# Fitting a minibinder to a Bacteroidota N-acetyltransferase

The surface this binder covers on a Bacteroidota N-acetyltransferase is a broad stretch of aromatic and aliphatic side chains, dotted with charges. The 92-residue minibinder lays its third helix across the hydrophobic part, while its first, second and fourth helices reach neighbouring patches.

Target sequence: MTFDTIDTPRLQLRLLTPEVFQYIYQHFTDPELMVFLGLDSEEKLAVEKEKFSKGLSTHNKSFRYFNILEKNEGKIIGWCGFHTWYMDHARAEVGYGLYDDAYKKQGIMTEALNYVIQYGFDEMQLHRIEALTATYNIASIKLLENSGFTTEGVLREHYLIDGKWEDSVVFSLLKNEIKGYELK

Starting binder: ETVPEKIERLMARLWQLAQEAAELDARAEANGGGDPADREARLANSREFLRTAKEALRFLHDNDVNDPLPYAFVFYAGDQAGLLRELSRMNF

This is the structural model for those sequences.
């Protein structure tokens, strides 16, 4: 199985989708699947196969995540991509993360996010990209602002985290807000 | 425990937690959706899933695992657990 990739100046973005697991279910033997899924009976495996087939349905529940590989050593250093993809409404929510603080403040996520945004509009046919982040996540807020997102408001008391209700800031980016420019 | 054995254990654990999430959701629905005990059990499941997912992704990175499948599995299990948005908010 091969993976689609996007090359950027410093990065390779390797596409991960739920369909990767369609390959595994098609090509692994039942014993291999049982080991991989931690199952101890064929009956449980049959249940899992049924759940898996339902999870690939067209119910607007999918993701397009990219592993971020830095090009010097080919190391996987983070991820950036889409989840909560509503194909009927041509929208998805973008998410991202770096696995180590050592990669922060180098423009890595800005570089990755800009290419992933373009993928969302061009390859996923999105009209609207959404992002949500905590009000105290200043780095994420600046990343989204610098990538052209519009702040739409605050979802008050959106998550309960360690006994404290936390707000979320909502951002959006529309297809017509992306200026056509030449990447040189 | 070797790196491949720990990867397998973490992946199996994530899958187990995702299946538990589905069972907890079904139980809560059968109970009418208002029972505080059902909510508490679901929250505990979500916390353990997210903790385990963070451990798995950190372990993969720290051990220079370049195989895409374990990474894809974490996000796939997260989708099955209904926790993709929460995974997107995690800091490492």
């Amino acid at each position: 199985m091969t993976f689609d990739t996007i090359d950027t100046p410093r990065l390779q973005l390797r596409l991960l989708t739920p369909e990767v697991f369609q390959y595994i279910y098609q090509h692994f033997t039942d014993p291999e699947l049982m080991v991989f899924l931690g199952l101890d009976s064929e009956e449980k495996l049959a249940v899992e196969k049924e759940k898996f087939s339902k999870g690939l349905s067209t119910h607007n529940k999918s993701f397009r995540y990219f592993n971020i590989l830095e090009k010097n050593e080919g190391k996987i250093i983070g991820w950036c991509g889409f989840h909560t993809w509503y194909m009927d409404h041509a929208r998805a929510e973008v998410g991202y993360g770096l696995y180590d603080d050592a990669y922060k403040k180098q423009g890595i996520m800005t570089e990755a996010l800009n290419y992933v945004i373009q993928y969302g509009f061009d390859e996923m046919q999105l009209h609207r990209i959404e992002a949500l982040t905590a009000t105290y996540n200043i780095a994420s807020i600046k990343l989204l602002e610098n990538s052209g997102f519009t702040t739409e408001g605050v979802l008050r008391e959106h998550y309960l985290i360690d006994g404290k209700w936390e707000d979320s800031v909502v951002f959006s980016l529309l297809k017509n807000e992306i200026k056509g420019y030449e990447l040189k | 425990e070797t790196v491949p054995e720990k990867i397998e254990r973490l992946m199996a654990r994530l899958w187990q937690l995702a299946q538990e999430a589905a069972e907890l959701d079904a139980r809560a629905e059968a109970n009418g959706g208002g029972d505080p005990a059902d909510r508490e059990a679901r929250l505990a499941n979500s916390r353990e899933f997210l903790r385990t997912a963070k451990e798995a992704l950190r372990f993969l990175h720290d051990n220079d695992v370049n195989d895409p499948l374990p990474y894809a599995f974490v996000f796939y299990a997260g989708d099955q657990a209904g926790l993709l948005r929460e995974l997107s908010r995690m800091n490492f």

All structures and outcomes here are computed predictions about the interface, not measurements. Each step makes two replacements in the parent, the best design so far, so neither can take sole credit or blame.

## Helix 2 and the loop that follows

Glutamine in place of Asn45 and asparagine in place of Asp64, versus the starting design: a predicted tie, so the parent stays. Position 45 has no lasting target contact either way. At 64, a salt bridge to target Lys75 becomes a hydrogen bond, suggesting that the charge is dispensable.

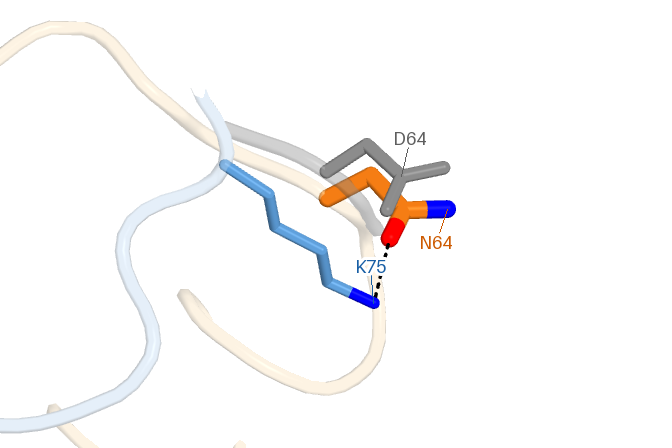
Asparagine in place of Asp64 beside target Lys75, with the old side chain gray, the new one orange and target residues blue. Dashes in these pictures mark polar contacts in a single prediction; some don't hold up in repeat predictions, and the text doesn't count them.

Owing to isoleucine in place of His61 and methionine in place of Val65, the modelled complex weakens. The binder adopts a different pose: position 61 leaves target Tyr99 and Asp100 for Lys142 and Glu145, and the methionine only grazes the surface. A branched aliphatic side chain may suit Tyr99 less than a flat ring does.

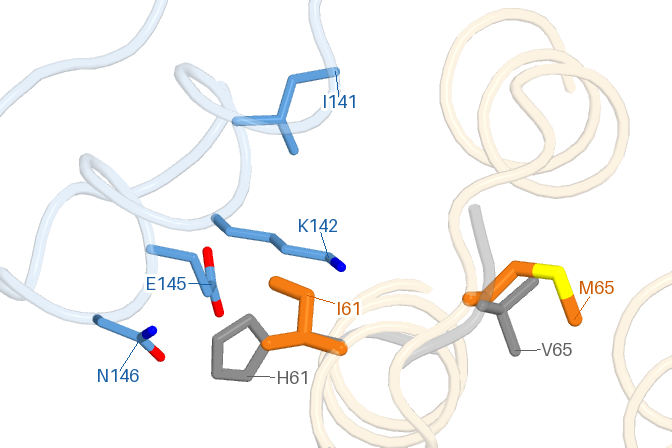
Isoleucine in place of His61 and methionine in place of Val65 near target Lys142 and Glu145, with the old binder laid onto the new pose.

## Helix 3 and the hydrophobic patch

With lysine in place of Ala21 and tryptophan in place of Tyr71, the binder is predicted to outbind the parent, and both replacements carry forward. Position 21 makes no steady contact before or after. The tryptophan gives up target Asn67 but keeps Ile76 and Tyr99, which its larger ring may cover better. Elsewhere, binder Gln16 and Gln19 gain hydrogen bonds to the target's Gly38 backbone and Thr58, respectively.

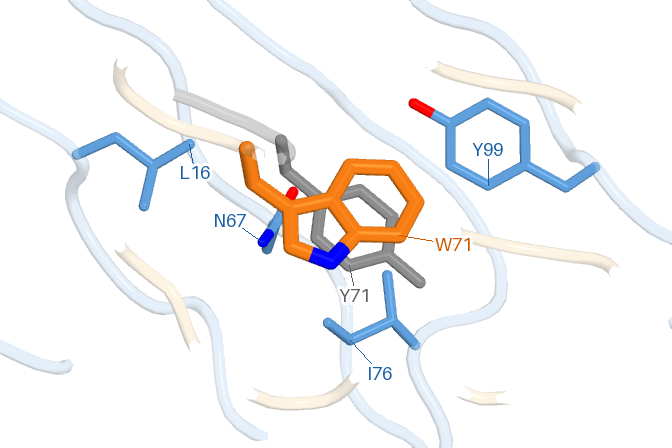
Tryptophan in place of Tyr71 among target Leu16, Asn67, Ile76 and Tyr99.

Valine in place of Trp15 and aspartate in place of Tyr76, versus the new parent: a large predicted advantage to the parent. The variant cannot be placed reliably. In the parent, Trp15 covers target Phe21, Leu37 and His59, while Tyr76 nestles against Pro18, Phe63 and Tyr65 and hydrogen-bonds to the target backbone. Smaller side chains, one of them charged, probably cannot fill these spaces.

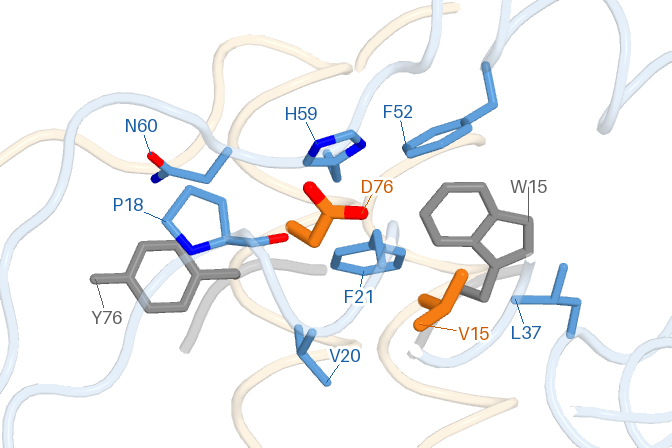
Aspartate in place of Tyr76 and valine in place of Trp15, laid onto the parent's pose near target Pro18, Phe21 and Leu37.

Valine in place of Met11 and tyrosine in place of Leu69 weaken the predicted complex. Position 11 still meets target Phe36. Leu69, however, fits among target Val20, Tyr23, Ile24, Phe28 and Phe36, whereas tyrosine keeps only Tyr23 and turns toward Met1 and Phe3, perhaps too long for the hollow.

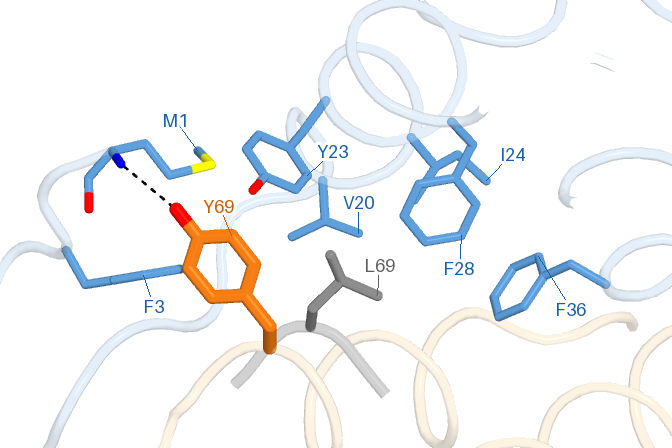
Tyrosine in place of Leu69, with target Phe3, Val20, Tyr23, Ile24 and Phe36.

With histidine in place of Ala77 and tryptophan in place of Gln80, the binder is expected to fall far short of the parent. The new rings lean on target Leu37 and Phe63, respectively, but the pose shifts and helix 1 loses contacts with target Val35 and Phe36. The added bulk may lever the binder out of position.

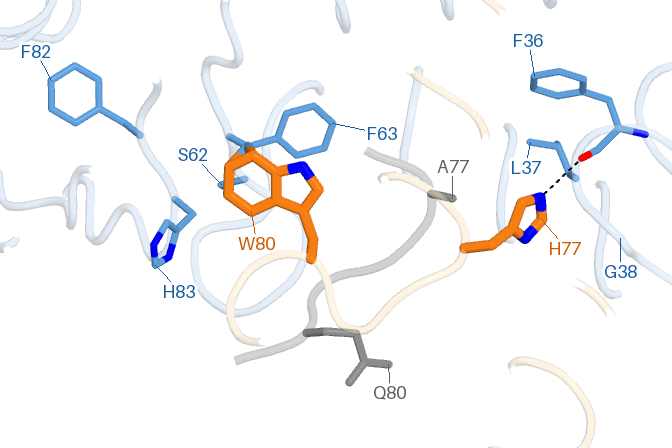
Tryptophan in place of Gln80 and histidine in place of Ala77 near target Leu37, Phe63 and His83.

Tyrosine in place of Pro68 and tryptophan in place of Ala72, against the parent: the prediction heavily favors the parent. No trustworthy pose emerges. Pro68 normally rests on target Phe3, and Ala72 on target Leu16 and Val20, probably too closely to admit large rings.

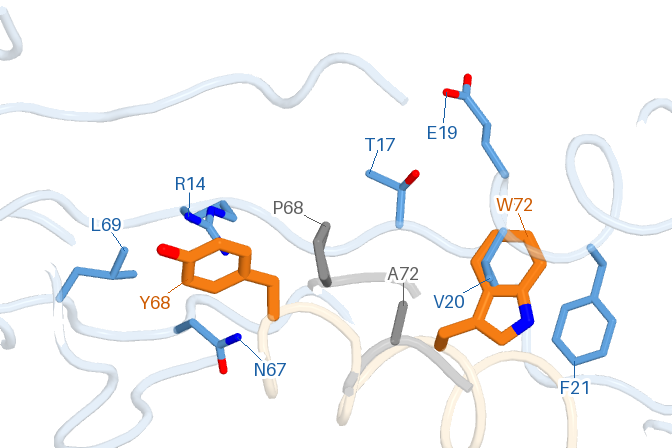
Tyrosine in place of Pro68 and tryptophan in place of Ala72, laid onto the parent's pose near target Arg14, Val20 and Phe21.

## The helix 3 phenylalanines and the C-terminal end

Owing to valine in place of both Phe75 and Phe92, computed binding weakens. Position 92 keeps target Tyr99. Phe75 spans target Leu16, Tyr65 and Trp79, while valine meets Tyr65 and Phe63, apparently lacking the ring's reach. Helix 1 also loses hydrogen bonds to the target.

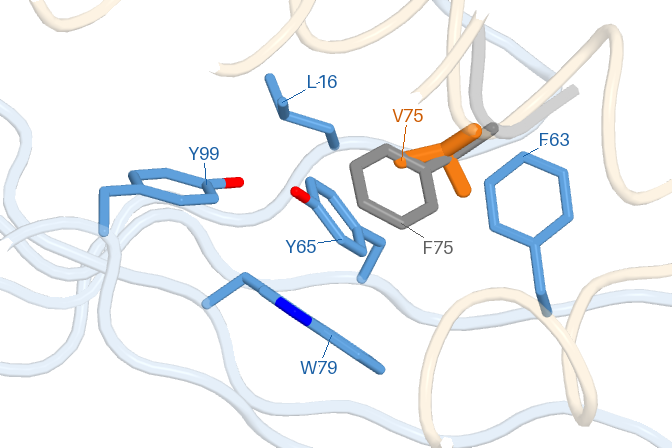
Valine in place of Phe75, with target Leu16, Phe63, Tyr65 and Trp79.

With isoleucine in place of Phe75 and valine in place of Arg89, the binder is predicted to trail the parent badly. Isoleucine retains target Tyr65 and Trp79 but misses Leu16, and the pose shifts. Arg89 lies along target Ile161 and forms a salt bridge with Glu166, a job that a short, uncharged valine cannot do.

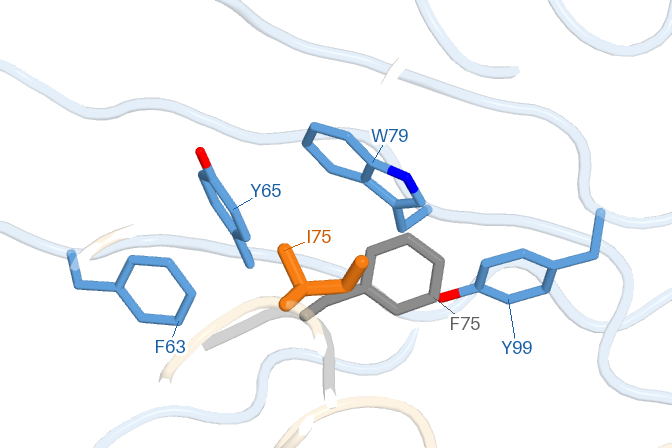
Isoleucine in place of Phe75 near target Tyr65 and Trp79, with the old binder laid onto the new pose.

Valine in place of Phe73 and lysine in place of Arg89, versus the parent: a wide computed margin for the parent. Phe73 sits among target Phe21, Phe36 and Leu37, whereas valine finds no steady partner. Lysine keeps the charge yet loses the bridge to target Glu166, so arginine's reach and forked tip may matter too.

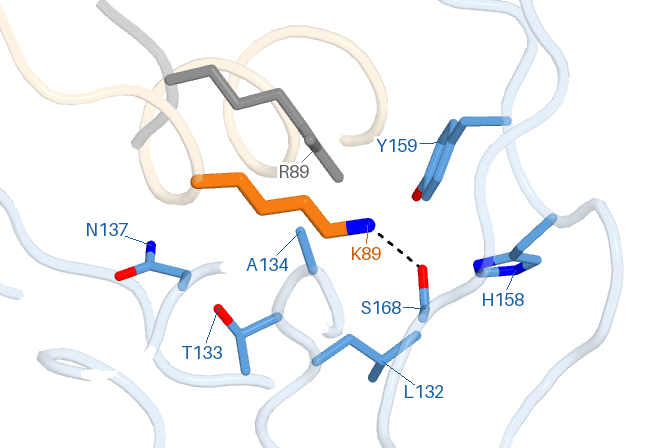
Lysine in place of Arg89 near target Ala134, Asn137 and Tyr159.

## Helix 1 and the patches around target Phe36 and Tyr99

Phenylalanine in place of Ala12 and lysine in place of His61 sharply weaken the modelled complex. Lysine keeps target Tyr99 and adds Asp100. The new ring at 12 meets target Gly38, but the backbone hydrogen bond between Ala12 and target Phe36 disappears, as do the bonds from binder Gln16 and Gln19. The ring plausibly holds helix 1 too far away.

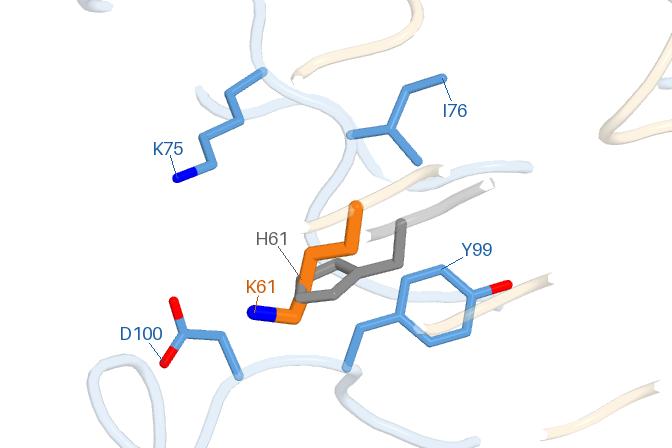
Lysine in place of His61 beside target Lys75, Tyr99 and Asp100.

With glycine in place of Ala12 and valine in place of Ala72, the binder is expected to underperform the parent. Valine adds target Phe21 to Leu16 and Val20, but glycine loses the backbone bond to target Phe36. Smallness alone may not suffice at 12, since alanine also supports a helix better than glycine does.

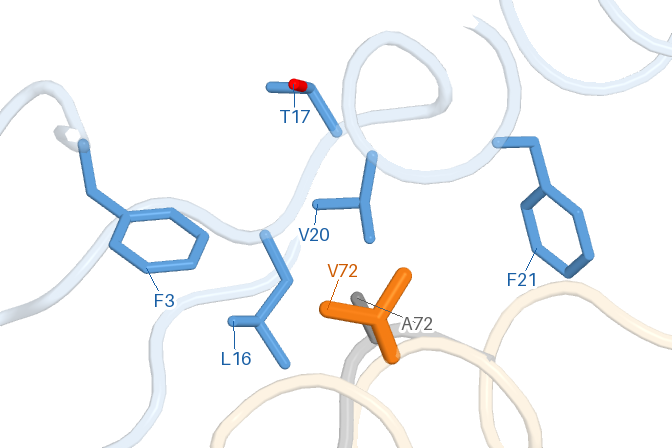
Valine in place of Ala72, with target Leu16, Val20 and Phe21.

Leucine in place of both Gln16 and Trp71, versus the parent: a large predicted advantage to the parent. A leucine side chain cannot make the glutamine's hydrogen bond to target Gly38. At 71, leucine touches target Asn67 and Ile76 but misses Tyr99, which both aromatic residues tried there reach.

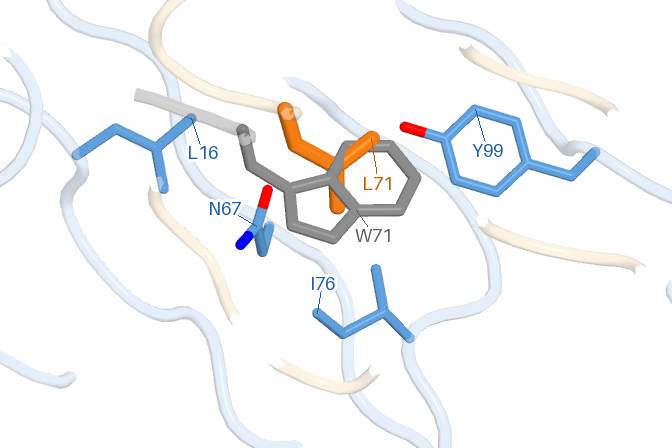
Leucine in place of Trp71 among target Asn67, Ile76 and Tyr99.

## The two ends of helix 3

Owing to aspartate in place of Pro68 and alanine in place of Leu69, predicted binding drops steeply. Aspartate trades target Phe3 for contact with Leu16, a salt bridge to Arg14 and a hydrogen bond to Asn67. Alanine keeps only target Tyr23 from the leucine's hydrophobic cluster, a loss that the polar gains seemingly cannot repay.

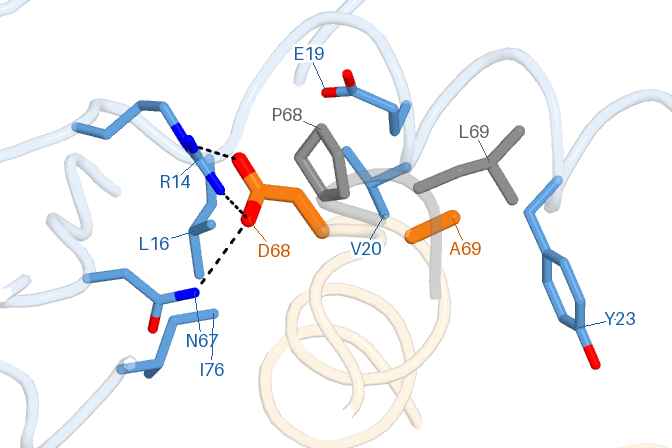
Alanine in place of Leu69 and aspartate in place of Pro68 near target Arg14, Tyr23 and Asn67.

With leucine in place of both Phe75 and Ala77, the binder is computed to lag far behind the parent. Position 75 keeps target Tyr65 and gains Phe63 but loses Leu16 and Trp79, while Leu77 finds no lasting contact. Every aliphatic replacement tried at 75 misses target Leu16, hinting that the site needs a broad ring.

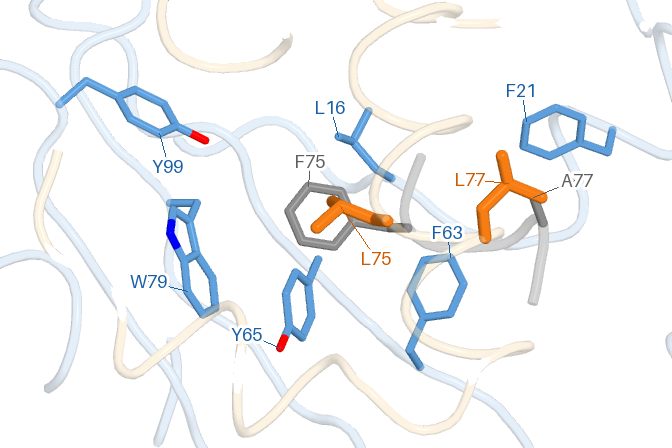
Leucine in place of Phe75 and Ala77, with target Leu16, Phe21, Tyr65 and Trp79.

## Helices 1 and 2 at the flanks

Arginine in place of Glu8 and phenylalanine in place of His61, versus the parent: predicted advantage to the variant, which becomes the new parent. Position 8 rests on target Val35 either way. Where the histidine meets only target Tyr99, phenylalanine also reaches Lys75, Asp100 and Tyr103. Its more hydrophobic ring may suit these tyrosines, though the charge reversal at 8 could also contribute.

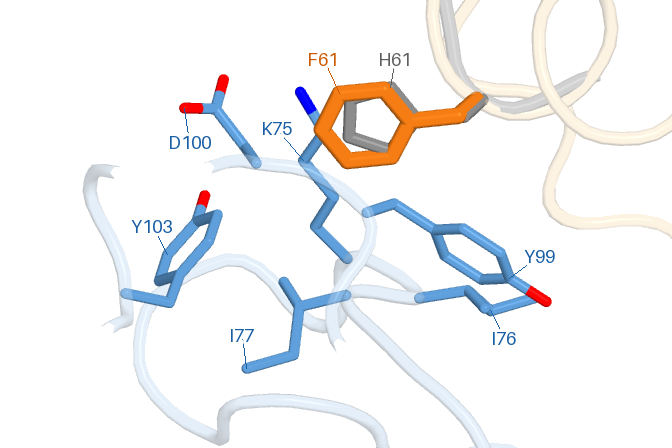
Phenylalanine in place of His61 among target Lys75, Tyr99, Asp100 and Tyr103.

Threonine in place of Ile7 and valine in place of Ala12 weaken the modelled complex. Position 7 has no steady target contact in either form. Valine touches target Phe36 but loses the backbone bond to it, and binder Leu69 slips off target Phe28 and Phe36. Alanine again seems the better fit.

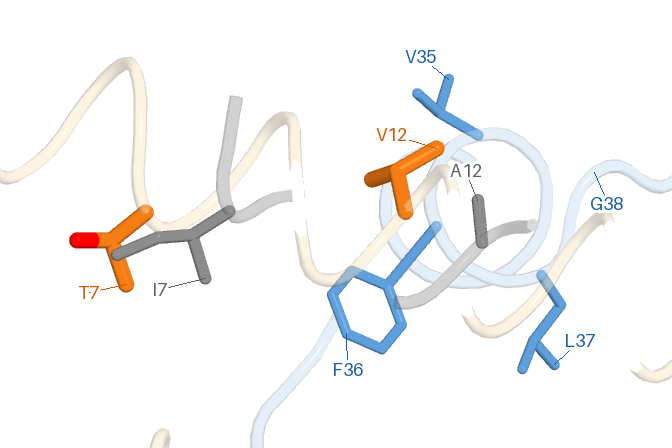
Valine in place of Ala12 and threonine in place of Ile7, with target Val35, Phe36, Leu37 and Gly38.

## Helix 3 against target Phe3 and Phe21

With aspartate in place of Pro68 and isoleucine in place of Phe73, the binder is predicted to do far worse than the parent. Its pose is too uncertain to reveal new contacts. The replacements presumably disturb the proline's seat on target Phe3 and the ring's fit among target Phe21, Phe36 and Leu37.

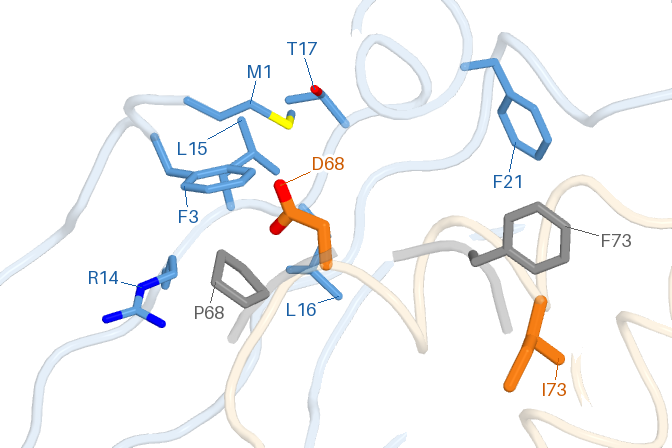
Isoleucine in place of Phe73 and aspartate in place of Pro68, laid onto the parent's pose near target Phe3, Arg14 and Phe21.

## The whole interface

The best design carries Arg8, Lys21, Phe61 and Trp71. It is predicted to bind better than the starting design, with a confidently modelled interface.

Final binder: ETVPEKIRRLMARLWQLAQEKAELDARAEANGGGDPADREARLANSREFLRTAKEALRFLFDNDVNDPLPWAFVFYAGDQAGLLRELSRMNF

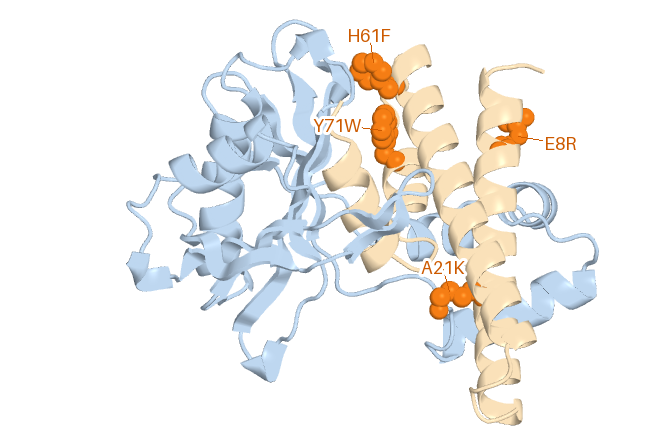
The final complex, with the target pale blue, the binder pale orange and side chains that differ from the start as orange spheres.

The predictions favor a hydrophobic helix 3 with closely matched shapes: compact Pro68 and Ala72, leucine at 69, and aromatic rings at 71, 73, 75 and 76. Beside target Tyr99, they favor tryptophan at binder position 71 and phenylalanine at 61. Helix 1 fares best with Trp15 on the hydrophobic surface and Ala12 allowing a backbone bond to target Phe36, and helix 4 with Arg89 reaching target Glu166.

These preferences are inferred from paired replacements. Taken together, the predictions argue against shrinking the aromatic anchors, adding bulk at binder positions 12, 68, 72 or 77, and trading hydrophobic packing for new polar contacts.